# Mutating a nanobody against a DUF411 domain-containing protein

A lysine on a helix, with a tyrosine beside it, marked the site where this nanobody met its target, a DUF411 domain-containing protein. The rest of the site ran across neighboring strands and loops. All structures and outcomes here were predicted by a model, and experiments might show something different.

Target sequence: MINKYLKIAVVMLLSPAFANANEHNHADNHDVTPLELIVYKTPTCGCCKKWITHIEDKGIVAHSKDFRNIGNIKTKYGIKPNYRSCHTAVSRNGFAFEGHIPAKFIQQFLSEEHPNAIGLSVPAMPVGSPGMEVDDRFMPYNVLILFKDGTSKVYAKVKTYEEQF

Starting nanobody: EVQLVESGGGLVQTGDSLRLSCAASGSTFSEYPTAWFRQAPGKQRELVARVLAPGTTIYADFAKVRFTISRDTAKQTVYLQMSSLRPEDTAVYYCAVDFFLDDYWGQGTQVTVSS

Predicted complex (target, then binder):
Amino acid sequence: MINKYLKIAVVMLLSPAFANANEHNHADNHDVTPLELIVYKTPTCGCCKKWITHIEDKGIVAHSKDFRNIGNIKTKYGIKPNYRSCHTAVSRNGFAFEGHIPAKFIQQFLSEEHPNAIGLSVPAMPVGSPGMEVDDRFMPYNVLILFKDGTSKVYAKVKTYEEQF
Amino acid sequence: EVQLVESGGGLVQTGDSLRLSCAASGSTFSEYPTAWFRQAPGKQRELVARVLAPGTTIYADFAKVRFTISRDTAKQTVYLQMSSLRPEDTAVYYCAVDFFLDDYWGQGTQVTVSS
């Protein structure tokens, strides 16, 4: 008598809800054309190459373009000096992704509507950001959303290394 | 292959307004970022204005107040409305489309502003 009711309750409570929550992550694999980015960097940027590995591991197709100086690229995409990093990635529809941004935030941003945004930035190169790993050190940082008027807001706070994945 | 056709350049006087047009085939201006660049004699080509595929606009500092980029996706045309023109705006103006891996450029249209 008890086993009969426990079977019904356990099946109803545990399986369908958690499967549906995880289905959001799997839907990206079934119905989405792979995201492509052009990554502008200098030829010798080691941390840029590591960042490219990170985004490729997350299913983004990276097309690197190497230039001795990418300052003109940053200007073309409206990246003000305060928001700059070592590399600039750009999407097909023209958004810019400046610096060591975790891939999940790029993917999230591109699935959203941002009528006044120009893209995202992680300024400088925070220790522990993707491609900037140094042993077990991690410095918390913000992912900024950049707007066409030159202002920014916090898009995401990254408090731990694990939140980047 | 996309072909870009620019028009609307010419000789004008200081203080005049001028509207440049850039027409393209297909759905180019609804799918891809588009920009106006200019090149004055002896200078490097510089961005004037840019519109992203979703519609966000970016302007060079010199253009923010006096110039407006717009597009008509039904006509597949991008415009540069220029007002309060100055002699330093004299340049060849180029329409460009960012096809992601390749950029396509028009032939350019001359704008000459006399004092």

Residues are numbered sequentially along each chain, without an antibody numbering scheme.

In the starting model, the target's helical K76 and Y77 lay against the nanobody's L47 and R50, respectively. CDR2 covered target residues N93 to F95 and reached toward I118, while F100 and L101 of CDR3 rested on the strands carrying the target's I38 and H63. A script chose the mutations, and each candidate was built on and compared with the template, meaning the best design up to that point.

## 1. D103E

With D103E, predicted affinity increased. The aspartate in CDR3 had only grazed the target's K76, whereas the glutamate formed a salt bridge with it. The charge was the same, so the extra methylene probably gave the carboxylate the reach it needed to pair with the lysine. This candidate became the template.

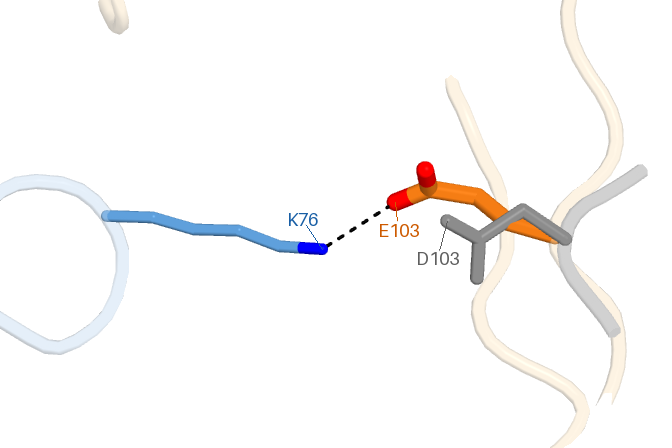
D103E beside target K76, with the old side chain in gray, the new one in orange and target residues in blue. Throughout, dashed lines are the polar contacts of just the one model drawn; some don't hold up in repeat predictions, and the text doesn't count them.

## 2. F100H/L101W

F100H/L101W ranked far worse, and the model could not place the nanobody with confidence. In the template, CDR3's F100 nestled among the target's E36, L37, I38, H63, S91 and R92, and its neighbor L101 shared I38 and H63. Histidine is smaller and more polar than phenylalanine, and tryptophan is much bulkier than leucine. Either could have spoiled the fit, and the pair did not reveal which. Both mutations were dropped.

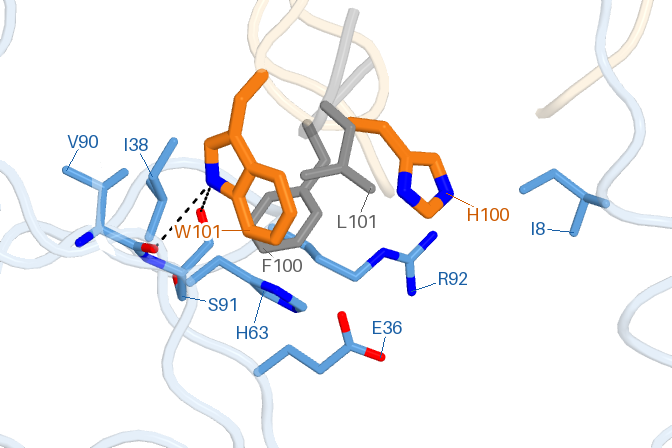
F100H and L101W with target residues including E36, I38, H63 and R92.

## 3. P54S/F100L

P54S/F100L was also far inferior by the score, with no reliable pose. P54 in CDR2 had leaned on the target's N93 and F95, and serine would offer less nonpolar surface and a looser backbone. Leucine at 100 kept the hydrophobic character but lacked the flat ring that had spread across the strands.

Both candidates that replaced F100 had fared badly, suggesting that the ring mattered, although each carried a second mutation that might have been responsible. The template stayed as it was.

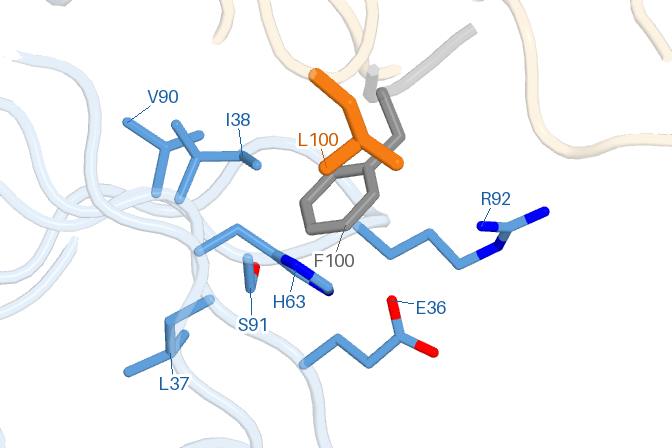
F100L among target residues E36, L37, I38, H63, V90, S91 and R92.

## 4. L52I

L52I lowered predicted affinity. Both side chains at this CDR2 position lay against the target's G94 and F95, so the contacts did not explain the decrease. Isoleucine branches closer to the backbone and may have sat a little differently on that surface. The template kept its leucine.

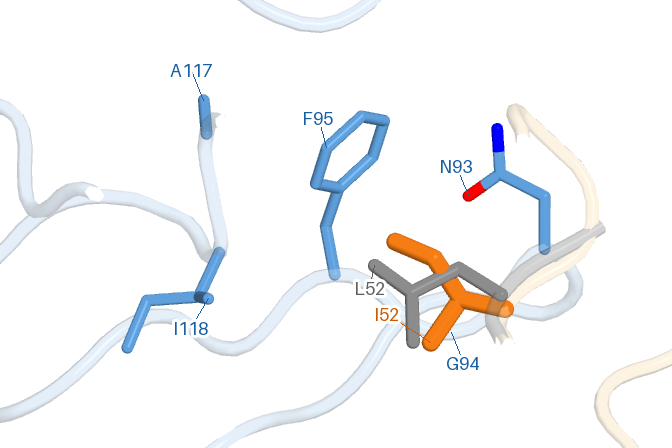
L52I with target N93, G94, F95, A117 and I118.

## 5. A53V

A53V left the ranking about the same. Like alanine, valine at this CDR2 position touched the target's N93 and made a main-chain hydrogen bond to its backbone. Such a bond does not directly involve the side chain, which may be why the added methyl groups were tolerated without clear benefit. The mutation was not adopted.

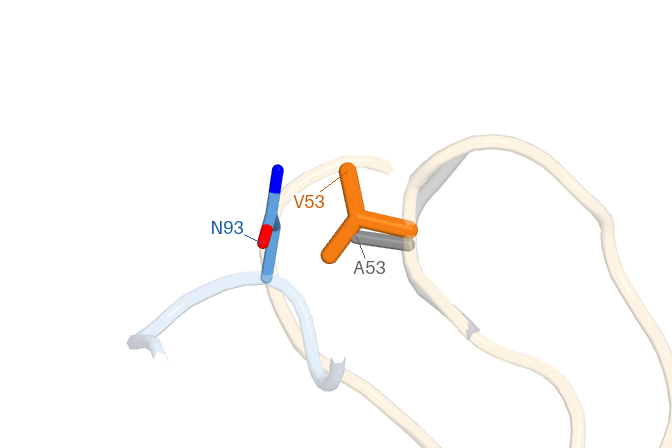
A53V next to target N93.

## 6. E31K

E31K made essentially no difference to predicted affinity. Neither glutamate nor lysine at this CDR1 position held a steady contact with the target. Even a charge reversal apparently counted for little without a partner across the interface, and the template retained E31.

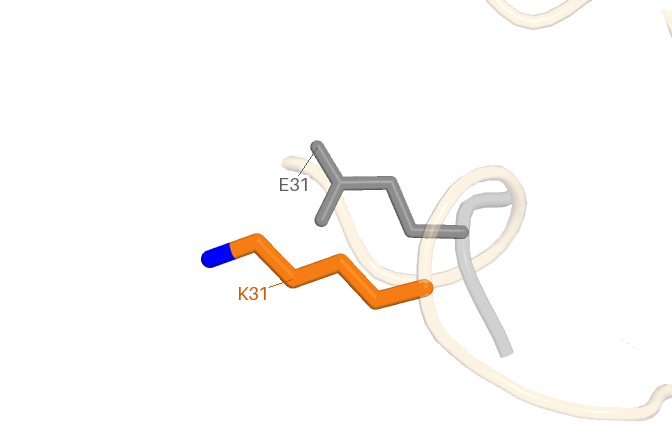
E31K, with the old binder laid onto the new pose and no target residue close enough to draw.

## 7. D98T

D98T was expected to hurt binding severely, and the pose became uncertain. In the template, D98 of CDR3 made a hydrogen bond to the target's Y77. Threonine can form hydrogen bonds too, but it has less reach and no charge. Losing the carboxylate probably broke that link and removed negative charge from the neighborhood of the target's K76. The aspartate stayed.

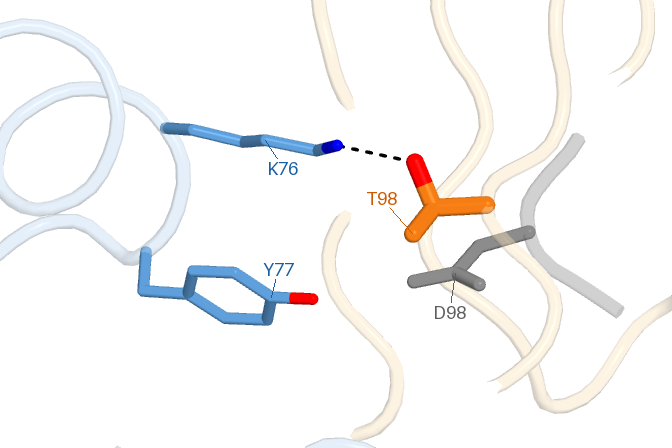
D98T near target K76 and Y77.

## 8. R50W

R50W ranked far worse and yielded no trustworthy complex. R50 in CDR2 had rested on the target's Y77, and in the starting model its positive charge lay close to that of the target's K76. Removing a like charge might have seemed helpful. However, arginine is long and flexible and can lie along an aromatic ring, and a broad, rigid indole may not have fitted the same space. The candidate was set aside.

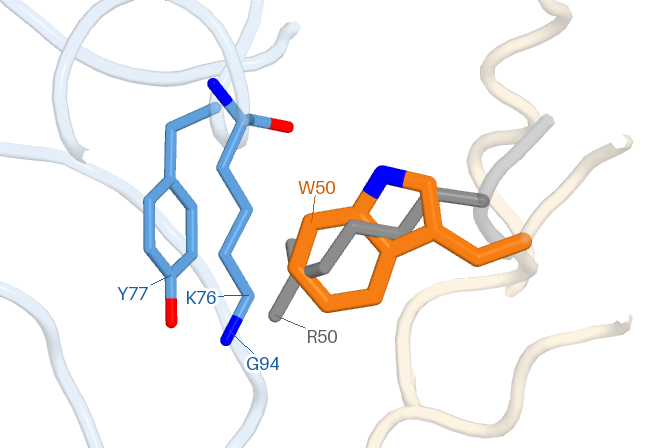
R50W with target K76, Y77 and G94.

## 9. T34M

Predicted affinity decreased with T34M. This CDR1 residue had no persistent target contact before or after, so the interface offered no direct explanation. The longer methionine may have disturbed the nanobody's own packing beneath its loops. It was not carried forward.

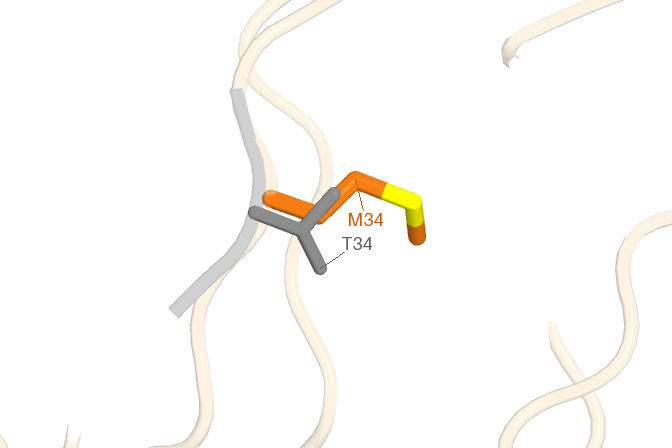
T34M, with no target residue near enough to be shown.

## 10. R50V/E103W

R50V/E103W was far inferior by the score, and no dependable pose emerged. Valine was probably too short to replace the nanobody's R50 against target Y77, and tryptophan could not make E103's salt bridge to target K76. The pair thus changed the partners of both helical residues at once, and the damage could not be divided between them. Neither mutation was kept.

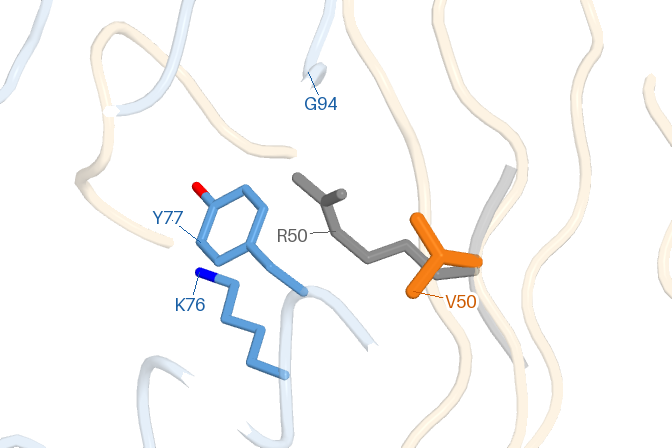
R50V near target K76, Y77 and G94, with the variant laid onto the earlier design's pose.

## 11. L52P

L52P brought a large decrease in predicted affinity, with the nanobody's placement left in doubt. Leucine had covered the target's G94 and F95. Proline has less reach, lacks an amide hydrogen and restricts the backbone, so it may have both thinned that contact and bent CDR2 where the adjacent A53 bonded to target N93. The template was unchanged.

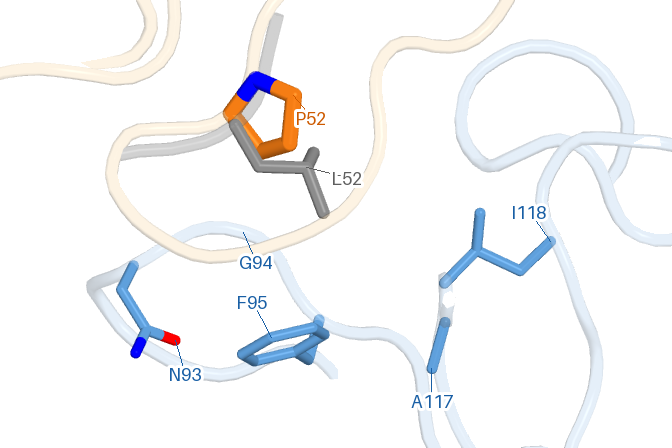
L52P near target N93, G94, F95, A117 and I118, with the variant laid onto the earlier design's pose.

## 12. L52I/F99K

L52I/F99K ranked better. I52 met the target's G94 and F95 as leucine had, and position 99 in CDR3 made no steady target contact as either phenylalanine or lysine. Elsewhere, the nanobody's R50 came to rest against target K76, while its T56 gained contact with target A117 and lost a hydrogen bond to the backbone of target P115.

L52I alone had ranked worse on the same template, so adding F99K made the difference, at least alongside I52. Its effect was presumably indirect, perhaps through the shape of CDR3. Both mutations entered the new template.

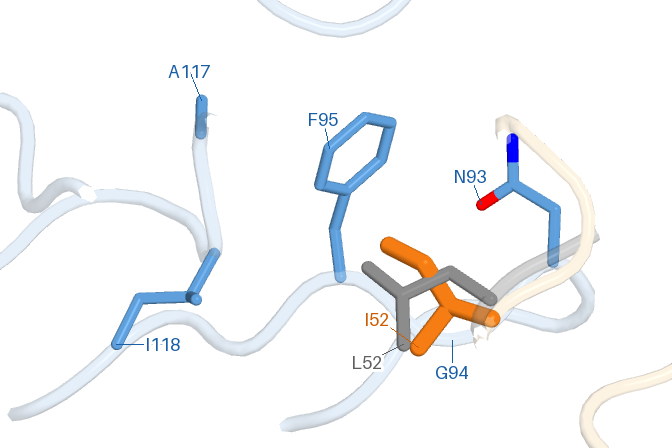
L52I with the surrounding target residues N93, G94, F95, A117 and I118.

## 13. I58L

I58L was expected to hurt binding. Isoleucine at this CDR2 position had spanned the target's Y77 and I118. Leucine kept Y77 but exchanged I118 for G78, and the nanobody's R50 lost its contact with target K76, along with the close approach of their like charges. Trading a hydrophobic side chain for a glycine as a partner plausibly weakened the packing. I58 was retained.

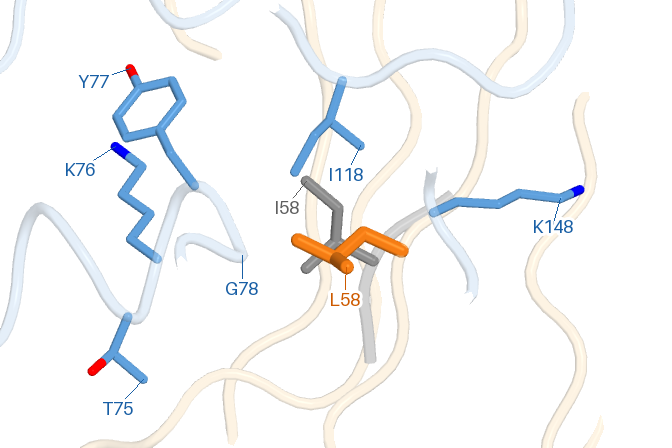
I58L with target residues including K76, Y77, G78 and I118.

## 14. I58K

With I58K, predicted affinity decreased sharply and the model no longer settled on a convincing pose. Lysine put a positive charge where isoleucine had made nonpolar contact with the target's Y77 and I118, on a face already carrying target K76. Together with the leucine result, this suggested that both shape and hydrophobicity mattered at 58. The template again kept isoleucine.

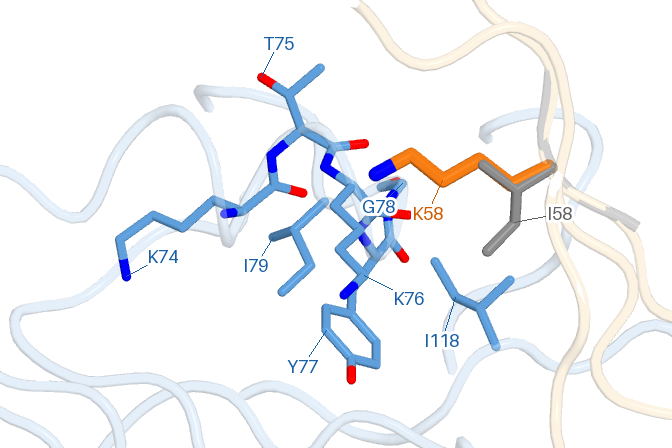
I58K near target residues including K76, Y77 and I118, with the variant laid onto the earlier design's pose.

## 15. T34S/A53V

T34S/A53V was superior by the score. S34 in CDR1, like the threonine, had no steady target contact, and V53 preserved alanine's contact and backbone hydrogen bond with target N93. These contacts did not account for the gain.

A53V had been neutral alone and the larger methionine at 34 had ranked worse, so a small residue at 34 may have helped the loops settle. But T34S was never tried alone, and the template had changed since the A53V test, so the credit belonged to the pair. Both were kept.

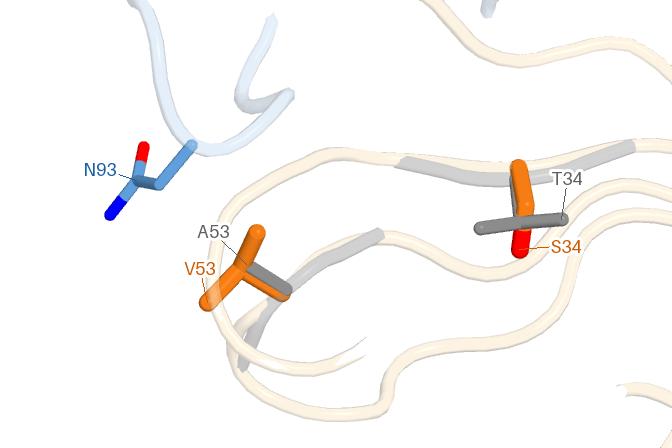
A53V and T34S, shown with target N93.

## The final design

The last candidate was the best overall. It carried T34S/L52I/A53V/F99K/D103E, ranked far better than the start and had a confidently predicted interface.

Final nanobody: EVQLVESGGGLVQTGDSLRLSCAASGSTFSEYPSAWFRQAPGKQRELVARVIVPGTTIYADFAKVRFTISRDTAKQTVYLQMSSLRPEDTAVYYCAVDKFLDEYWGQGTQVTVSS

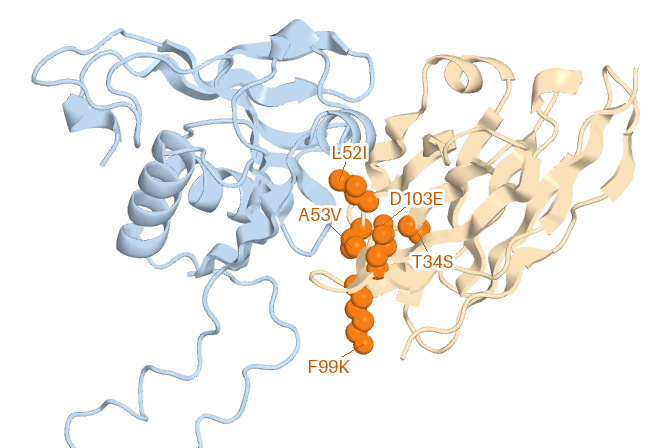
The whole final complex, with the target in pale blue, the binder in pale orange and side chains that differ from the start as orange spheres.

## What this target wants from a binder

The predictions favored carboxylates around the target's K76. In the final model, the nanobody's D98 and E103 both formed salt bridges to it, and glutamate had done better than aspartate at 103. The framework's D61 also paired with target K80, though it was never varied. Against target Y77, the predictions favored keeping R50 despite its charge, and a beta-branched hydrophobe, I58, that also reached target I118.

On the target's I38 and H63, they favored retaining the aromatic F100 and aliphatic L101, although these were changed only in double mutants. Along target N93 to F95, the preferred CDR2 had an aliphatic residue at 52, alanine or valine at 53 with its backbone bond intact, and the original P54, likewise changed only in a pair.

The predictions argued against proline at 52, leucine or lysine at 58, tryptophan at 50, threonine at 98 and methionine at 34. They favored S34 and K99 in the combinations tried, even though neither held a steady contact with the target.